The starting design is a 65-residue minibinder that lays two helices against a tail tube protein from Alphaproteobacteria. All structures and binding outcomes described here are computed, not measured.

Target sequence: MAIHKNAGTKLFISPTAVVPDTVNAMTDVAALAFFEGIDDWIEVEEVEDFGELGDTSEEITFTAVGNRRVRKLKGPRNAGTQAVVVGRDPLDDGQEQFIAAEKTDFNYPIKIELADARAPEFTDSVLYYAGLVMSQPVNLGNVSNVVRRTFNVGINTGVYEVASEQIVTP

Starting binder: SRERRRELREILRRNQEQNLRYFRKGVKRILEEAEEEGDEDIEEIMEEVEEAEAIARRELREVSQ

Structure prediction before any mutation:
Amino acid sequence: MAIHKNAGTKLFISPTAVVPDTVNAMTDVAALAFFEGIDDWIEVEEVEDFGELGDTSEEITFTAVGNRRVRKLKGPRNAGTQAVVVGRDPLDDGQEQFIAAEKTDFNYPIKIELADARAPEFTDSVLYYAGLVMSQPVNLGNVSNVVRRTFNVGINTGVYEVASEQIVTP
Amino acid sequence: SRERRRELREILRRNQEQNLRYFRKGVKRILEEAEEEGDEDIEEIMEEVEEAEAIARRELREVSQ
Repeated sequence: MAIHKNAGTKLFISPTAVVPDTVNAMTDVAALAFFEGIDDWIEVEEVEDFGELGDTSEEITFTAVGNRRVRKLKGPRNAGTQAVVVGRDPLDDGQEQFIAAEKTDFNYPIKIELADARAPEFTDSVLYYAGLVMSQPVNLGNVSNVVRRTFNVGINTGVYEVASEQIVTP
Repeated sequence: SRERRRELREILRRNQEQNLRYFRKGVKRILEEAEEEGDEDIEEIMEEVEEAEAIARRELREVSQ
């Protein structure tokens, strides 16, 4: 098993809000279908800390669909709060979407692509969930530091992981 | 306030329509992969996703009323 660094990990948010209860009522297969069908992901750049996805001692189930291995790492009741720290970039569409999301009471789908493929012919593992952006404080720091912003996300659905798998090229 | 409630309802309706579209797209992708791999569980997969779609359609109707 290769040791994975967070360098290359990517964070995305969908601007299309979801109702957490709808996702949480789905089976793992249905939830996978929902997240995998999303096509309006916006990448968040300049992420310095992806945070934690709550308590990892959680409900774990495995589902296989074709070559996919999907597991639910966290149930909705134990998903917790995530603090995402970015270097402030007002031109970044992903950061702006998180800012806009904080101004609503809606929950938004979030995707994290772990840069953990062991070889070019493998996919990266993916984490899917939806949450409420609860706050967006700015840390001004000192004159030598990059201005940072923290997005505090309340995770209100289960967290679904799609494992790294070999790419099947036609 | 009446205008605000109307605006919020329209936002919710658009979100639910888009979520249903995403779900159907994902179902198509998953079923195609399962059929290509000869997955014996295709019927069970269909039942699970049909149930979820029915729930999503009901929610869309409720927001649209």

Helix 1 supplies most of the interface, running from target Phe106 past target Ala33 and Phe34 to target Arg68. Helix 2 adds hydrogen bonds to target Thr22 and Thr27. Throughout, residues belong to the binder unless marked as the target's.

In trial 1, are Gln18His and Gly26Ala bad news for predicted binding? On helix 1, Gln18 rests against target Thr16, while Gly26 grazes target Ala33 and Gly37.

Prediction: Yes, binding suffers badly, and the starting design stays. The binder cannot be placed with confidence, so no contacts reveal which mutation is responsible.

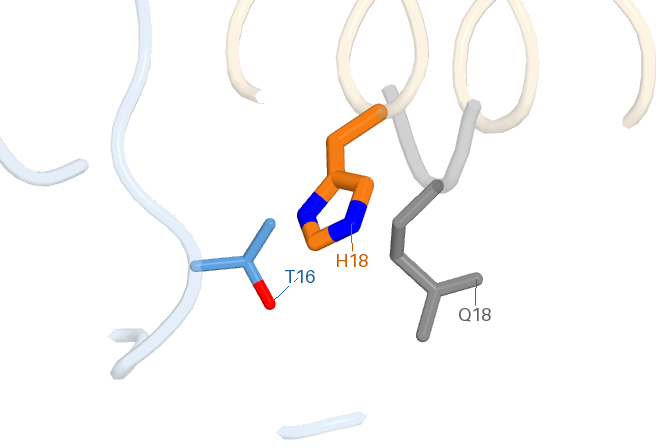
Gln18His beside target Thr16, with the old side chain gray, the new one orange and target residues blue. Each close-up shows one of several predicted models, with close polar atoms joined by dashes; the text goes by what most predictions agree on, which may be fewer bonds.

Where does trial 2, with Asn19Trp, Glu33His and Glu48Tyr, stand against the start? Asn19 hydrogen-bonds to the backbone of target Ala17, Glu33 forms a salt bridge with target Arg68, and Glu48 on helix 2 hydrogen-bonds to target Thr27.

Prediction: Far behind, with no reliable bound arrangement. Replacing these polar partners with rings may disrupt both bonding and fit.

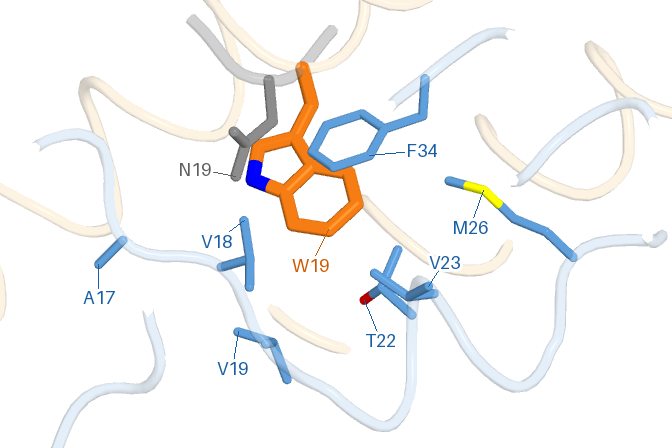
Asn19Trp with target Ala17, Thr22, Met26 and Phe34.

Do Tyr22Ile, Ile30Met and Glu37Ile, in trial 3, reduce modelled affinity? Along helix 1, Tyr22 hydrogen-bonds to target Asp39 and Asp40, Ile30 nestles against target Leu32, Ala33 and Val65, and Glu37 hydrogen-bonds to target Asn67.

Prediction: Yes, affinity seems to fall sharply. The binder's position becomes uncertain, perhaps because several anchors change at once.

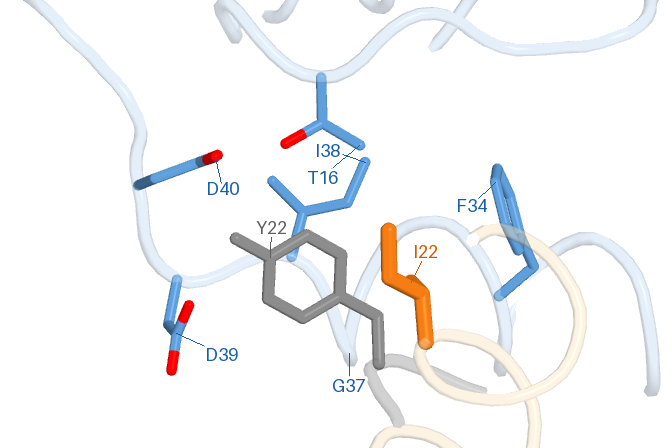
Tyr22Ile with target Thr16 and Gly37 through Asp40.

Does trial 4, Leu12Glu with Tyr22His, leave computed binding unchanged? Leu12, early in helix 1, touches target Phe106, and Tyr22 spreads across target Thr16 and Gly37 through Asp40.

Prediction: No, binding goes up, and both mutations carry forward. Glu12 still touches target Phe106, while the smaller His22 keeps target Gly37, Ile38 and the hydrogen bond to target Asp39. These contacts do not readily explain the gain.

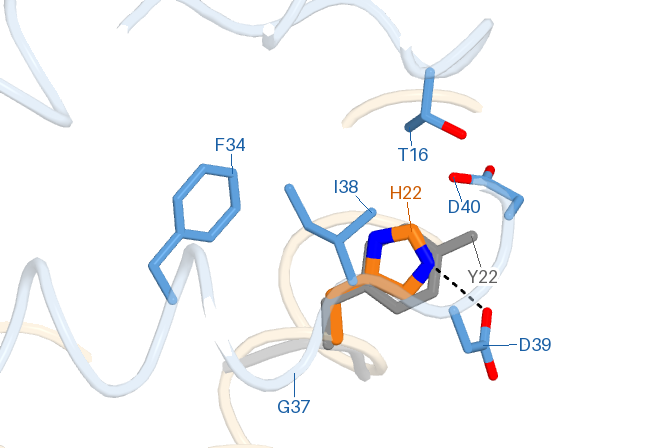
Tyr22His with target Gly37, Ile38, Asp39 and Asp40.

Will Arg5Glu, His22Phe and Asp39Pro strengthen the modelled grip in trial 5? Arg5 has no lasting target contact, His22 hydrogen-bonds to target Asp39, and the binder's own Asp39, in its loop, bonds to the backbone of target Gly66.

Prediction: No, it is about as strong, so the mutations are dropped. Phe22 covers more surface, including target Phe34, while Glu5 and Pro39 have no steady partners. Extra packing may offset the lost hydrogen bonds.

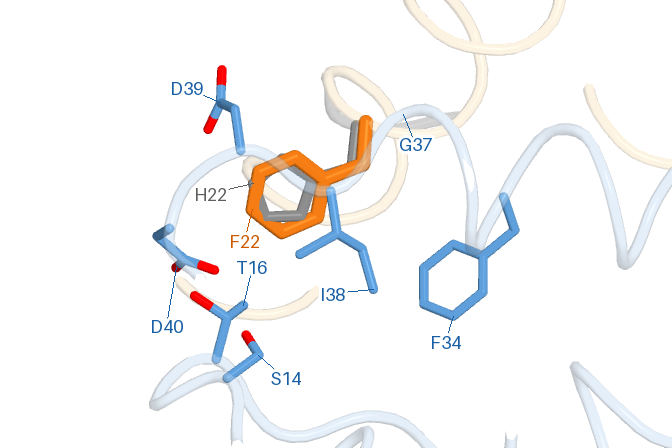
His22Phe with target Thr16, Phe34 and Gly37 through Asp40.

In trial 6, do Gly26Glu and Glu37Ser spell trouble for predicted binding? Gly26 skims target Ala33, Glu36 and Gly37, and Glu37 leans on the target loop at Gly66 and Asn67.

Prediction: Yes, binding suffers greatly, and no trustworthy placement emerges. Glu26 might be repelled by target Glu36, or serine might be too short to reach the loop.

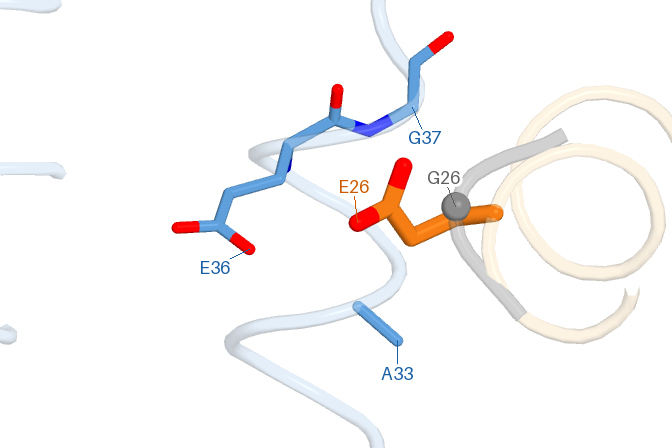
Gly26Glu with target Ala33, Glu36 and Gly37.

How does trial 7, Asn15Lys with Phe23Val, compare with the best design so far? On helix 1, Asn15 touches target Ala17, and Phe23 covers a hydrophobic patch of target Met26, Ala30, Ala33 and Phe34.

Prediction: Far behind, without a dependable bound structure. Valine may leave that patch underfilled, though the lysine could also be responsible.

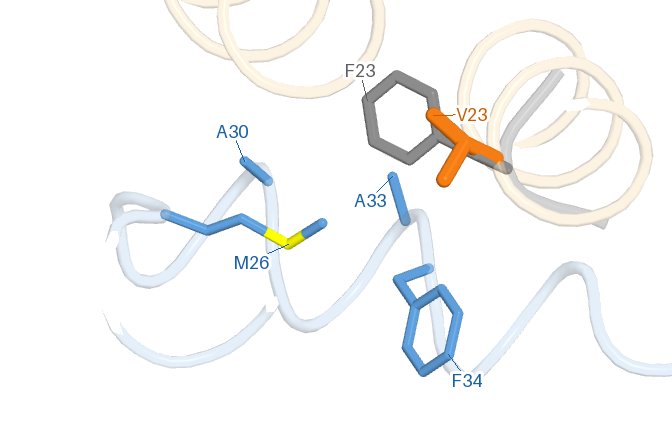
Phe23Val with target Met26, Ala30, Ala33 and Phe34.

Do Phe23Ile and Ile45Met lower expected affinity in trial 8? Phe23 occupies that same patch, while Ile45 on helix 2 only brushes target Val29 and Val65.

Prediction: No, affinity seems steady, and neither is kept. Ile23 retains only target Phe34, but Met45 settles against target Val29 and Val65. Packing gained on one helix may balance packing lost on the other.

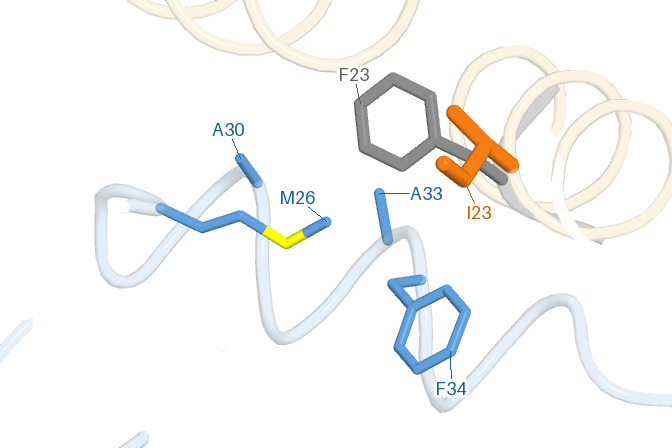
Phe23Ile with target Met26, Ala30, Ala33 and Phe34.

Is computed binding unchanged by trial 9's Arg29Lys and Glu59Ala? Arg29 on helix 1 holds target Glu36 through a salt bridge and a backbone hydrogen bond, and Glu59 on helix 2 hydrogen-bonds to target Thr22.

Prediction: Yes, essentially unchanged, and neither carries forward. Lys29 preserves the salt bridge, but both hydrogen bonds disappear, suggesting they add little. Polar groups can often bond to water just as well.

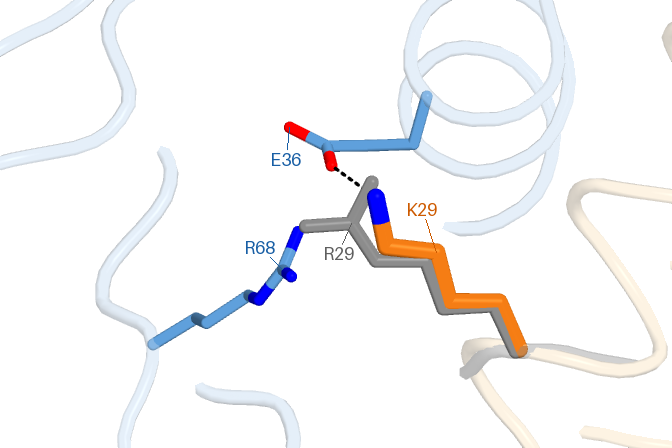
Arg29Lys with target Glu36 and Arg68.

Will Glu33Trp and Ala52Met tighten the modelled complex in trial 10? Glu33 pairs with target Arg68, and Ala52 on helix 2 just reaches target Ala30.

Prediction: No, it holds about as tightly, and both are set aside. Trp33 lies against target Leu32, Glu36, Val65 and Arg68, and Met52 meets target Met26 and Ala30. Losing the salt bridge and some packing by Phe23 and Ile30 may cancel those additions.

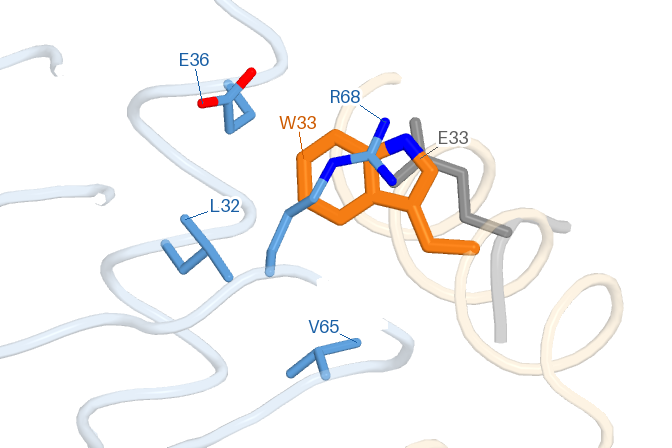
Glu33Trp with target Leu32, Glu36, Val65 and Arg68.

In trial 11, are Ala34Leu and Val49Phe bad news for predicted binding? Ala34 on helix 1 scarcely reaches target Val65 and Gly66, and Val49 on helix 2 grazes target Val29 and Ala30.

Prediction: No, good news: binding rises, and both join the best design so far. Leu34 meets target Val65, and Phe49 covers target Val29, Ala30 and Ala33. The larger side chains probably fill gaps and shield nonpolar surface from water, though their shares cannot be separated.

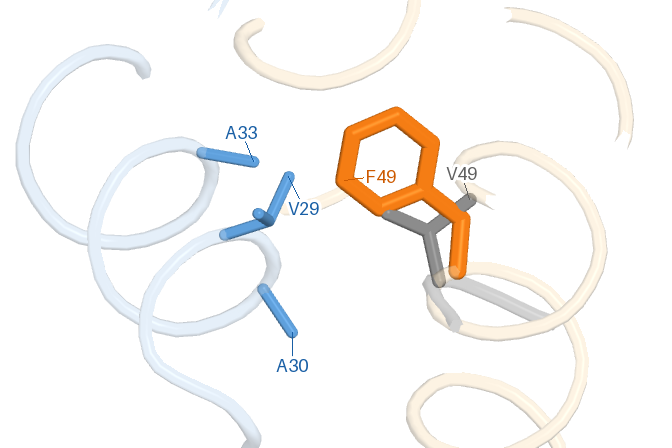
Val49Phe with target Val29, Ala30 and Ala33.

Where do Asn19Phe, Glu48Tyr and Phe49Tyr put trial 12 relative to that design? Asn19 bonds to the backbone of target Ala17, Glu48 bonds to target Thr27, and Phe49 covers target Val29, Ala30 and Ala33.

Prediction: Far behind. Phe19 finds target Thr22, Val23, Met26 and Phe34, but both tyrosines touch only target Val29. Hydrogen bonds vanish at positions 19 and 48, and also at His22 and Glu59, suggesting that the added bulk shifts the binder.

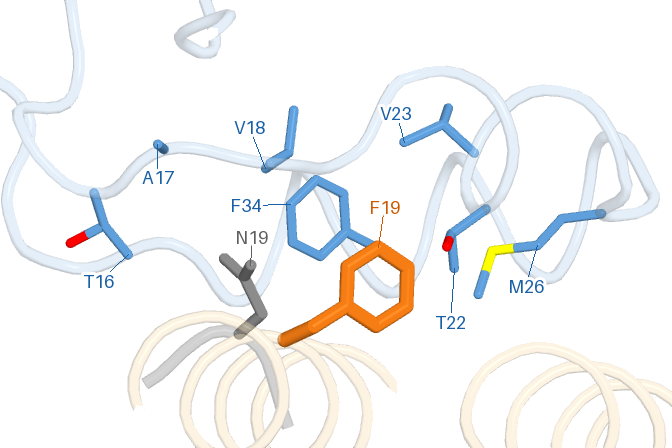
Asn19Phe with target Ala17, Thr22, Val23, Met26 and Phe34.

Do Ile30Leu and Phe49Tyr reduce modelled affinity in trial 13? Ile30 sits on target Leu32 and Ala33, beside Phe49's patch.

Prediction: Yes, affinity seems to drop steeply. Both replacements keep the old partners, and Leu30 adds target Arg68, so the contacts offer little explanation. Leucine's different branching may fit poorly, alone or alongside tyrosine's hydroxyl.

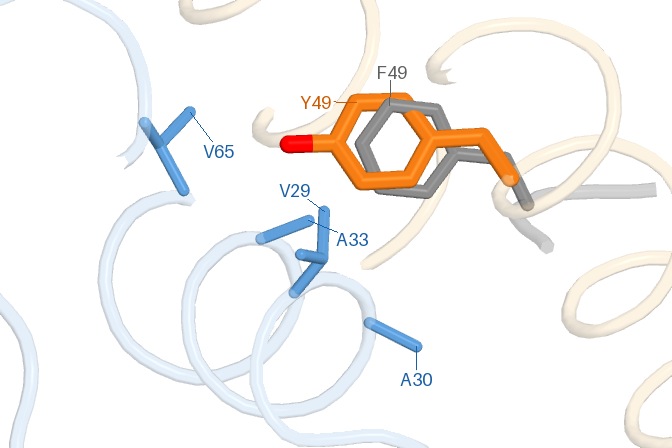
Phe49Tyr with target Val29, Ala30, Ala33 and Val65.

Does trial 14, with Val27Ala, Ile55Leu and Ala56Leu, leave computed binding where it is? Val27 on helix 1 brushes target Ala33, while Ile55 and Ala56 on helix 2 have no consistent target partners.

Prediction: No, binding goes up, and all three carry forward. Ala27 still only brushes the target, but Leu55 reaches target Ala25, and Leu56 meets target Thr22 and Met26. Extending hydrophobic contact along helix 2 is a plausible reason.

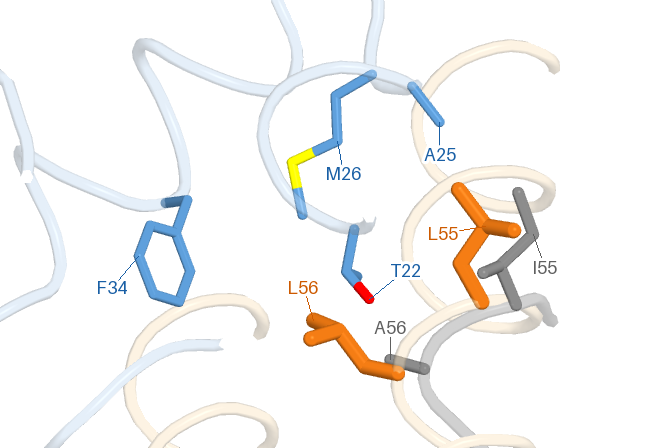
Ala56Leu and Ile55Leu with target Thr22, Ala25, Met26 and Phe34.

Will His22Asn, Gly26Asn and Glu48Leu strengthen predicted engagement in trial 15? His22 hydrogen-bonds to target Asp39, Gly26 skims target Ala33 and Gly37, and Glu48 bonds to target Thr27.

Prediction: No, it is about as strong, and none is retained. Asn22 and Leu48 still touch the target but lose those bonds. Asn26 gains one to the backbone of target Ala33, which may compensate and suggests that glycine is not essential there.

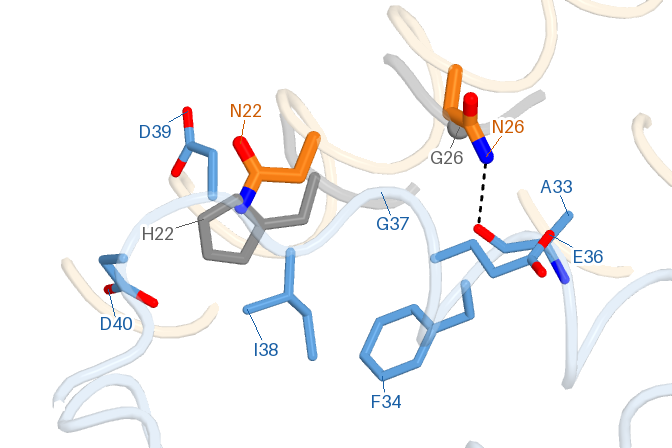
His22Asn and Gly26Asn with target Ala33, Gly37 and Asp39.

In trial 16, do Arg21Gln and His22Met hurt expected binding? Both original residues engage target Asp39, Arg21 by a salt bridge and His22 by a hydrogen bond.

Prediction: No, the news is neutral, and the best design so far stays. Gln21 loses contact, while Met22 lies against target Gly37, Ile38 and Asp40. Packing may again stand in for polar bonds.

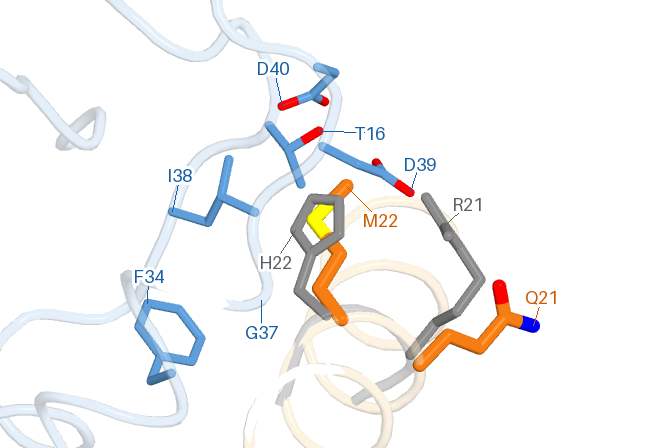
His22Met and Arg21Gln with target Gly37 through Asp40.

Where does trial 17 land with Leu8Trp, Asn15Val and Phe49Tyr? Leu8, early in helix 1, now lacks a steady partner, Asn15 touches target Thr16 and Ala17, and Phe49 covers target Val29, Ala30 and Ala33.

Prediction: Level with the best design so far, which stays. Trp8 takes over target Phe106 from Ile11 and Glu12, Val15 keeps target Ala17, and Tyr49 keeps its patch. Tyrosine can apparently be accommodated, which casts suspicion on Ile30Leu in trial 13, though the other mutations here could mask a cost.

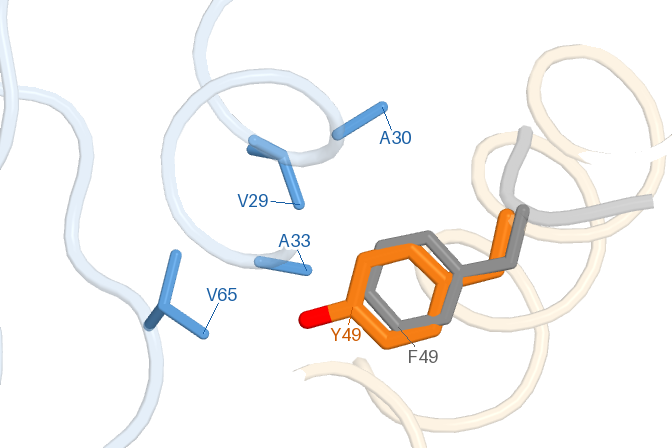
Phe49Tyr beside target Val29, Ala30, Ala33 and Val65.

Do Lys25Thr and Leu56Trp reduce computed affinity in trial 18? Lys25 on helix 1 forms a salt bridge with target Asp39, and Leu56 rests on target Thr22 and Met26.

Prediction: No, affinity seems steady, and neither is adopted. Thr25 touches target Gly37, and Trp56 adds target Val18 and Phe34. Salt bridges lost at positions 25 and 29 may offset the wider packing.

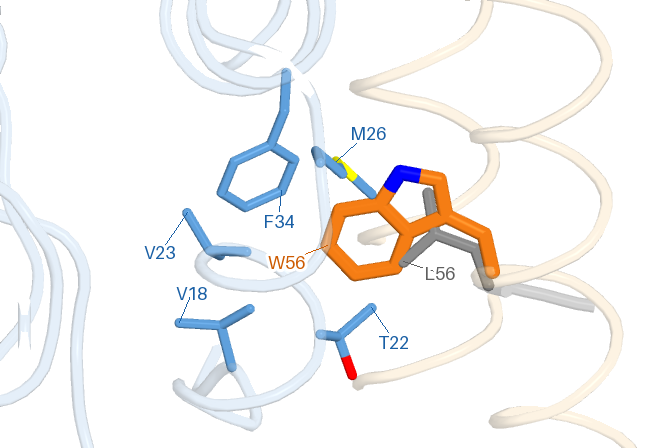
Leu56Trp with target Val18, Thr22, Met26 and Phe34.

The best design overall comes from trial 14 and carries Leu12Glu, Tyr22His, Val27Ala, Ala34Leu, Val49Phe, Ile55Leu and Ala56Leu. It is predicted to bind far better than the start, with a confidently modelled interface.

Final binder: SRERRRELREIERRNQEQNLRHFRKGAKRILEELEEEGDEDIEEIMEEFEEAEALLRRELREVSQ

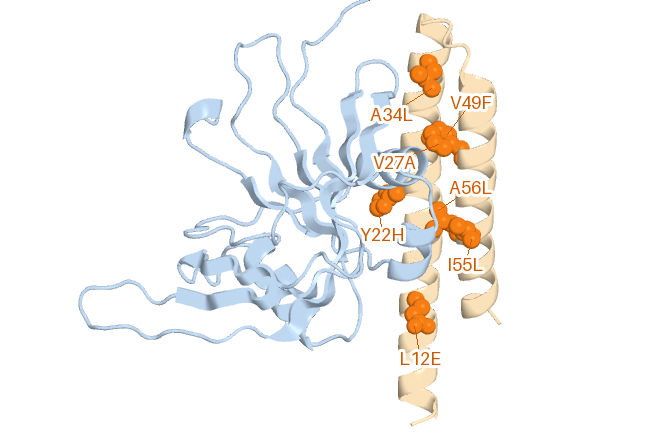
The final complex, with the target pale blue, the binder pale orange and side chains that differ from the start as orange spheres.

What does this target want? The predictions favor hydrophobic coverage of its helical surface from Thr22 to Phe34, plus its nearby Val65. The binder's Phe23 and Ile30 provide the core, and the improving combinations add phenylalanine at 49 and leucines at 34, 55 and 56. Position 22 does well with histidine facing target Asp39, although phenylalanine, methionine and asparagine are tolerated in combination. Polar contacts at 21, 25, 29, 33 and 59 appear negotiable, but trading them for more bulk brings no predicted gain.

The predictions also favor keeping Asn19 bonded to the target backbone and leaving Ile30 and Glu37 alone. They argue against paired aromatic residues at 19 and 48, alanine or glutamate at 26, and valine at 23. Each warning comes from mutations made together, so it marks a risk without proving a single cause.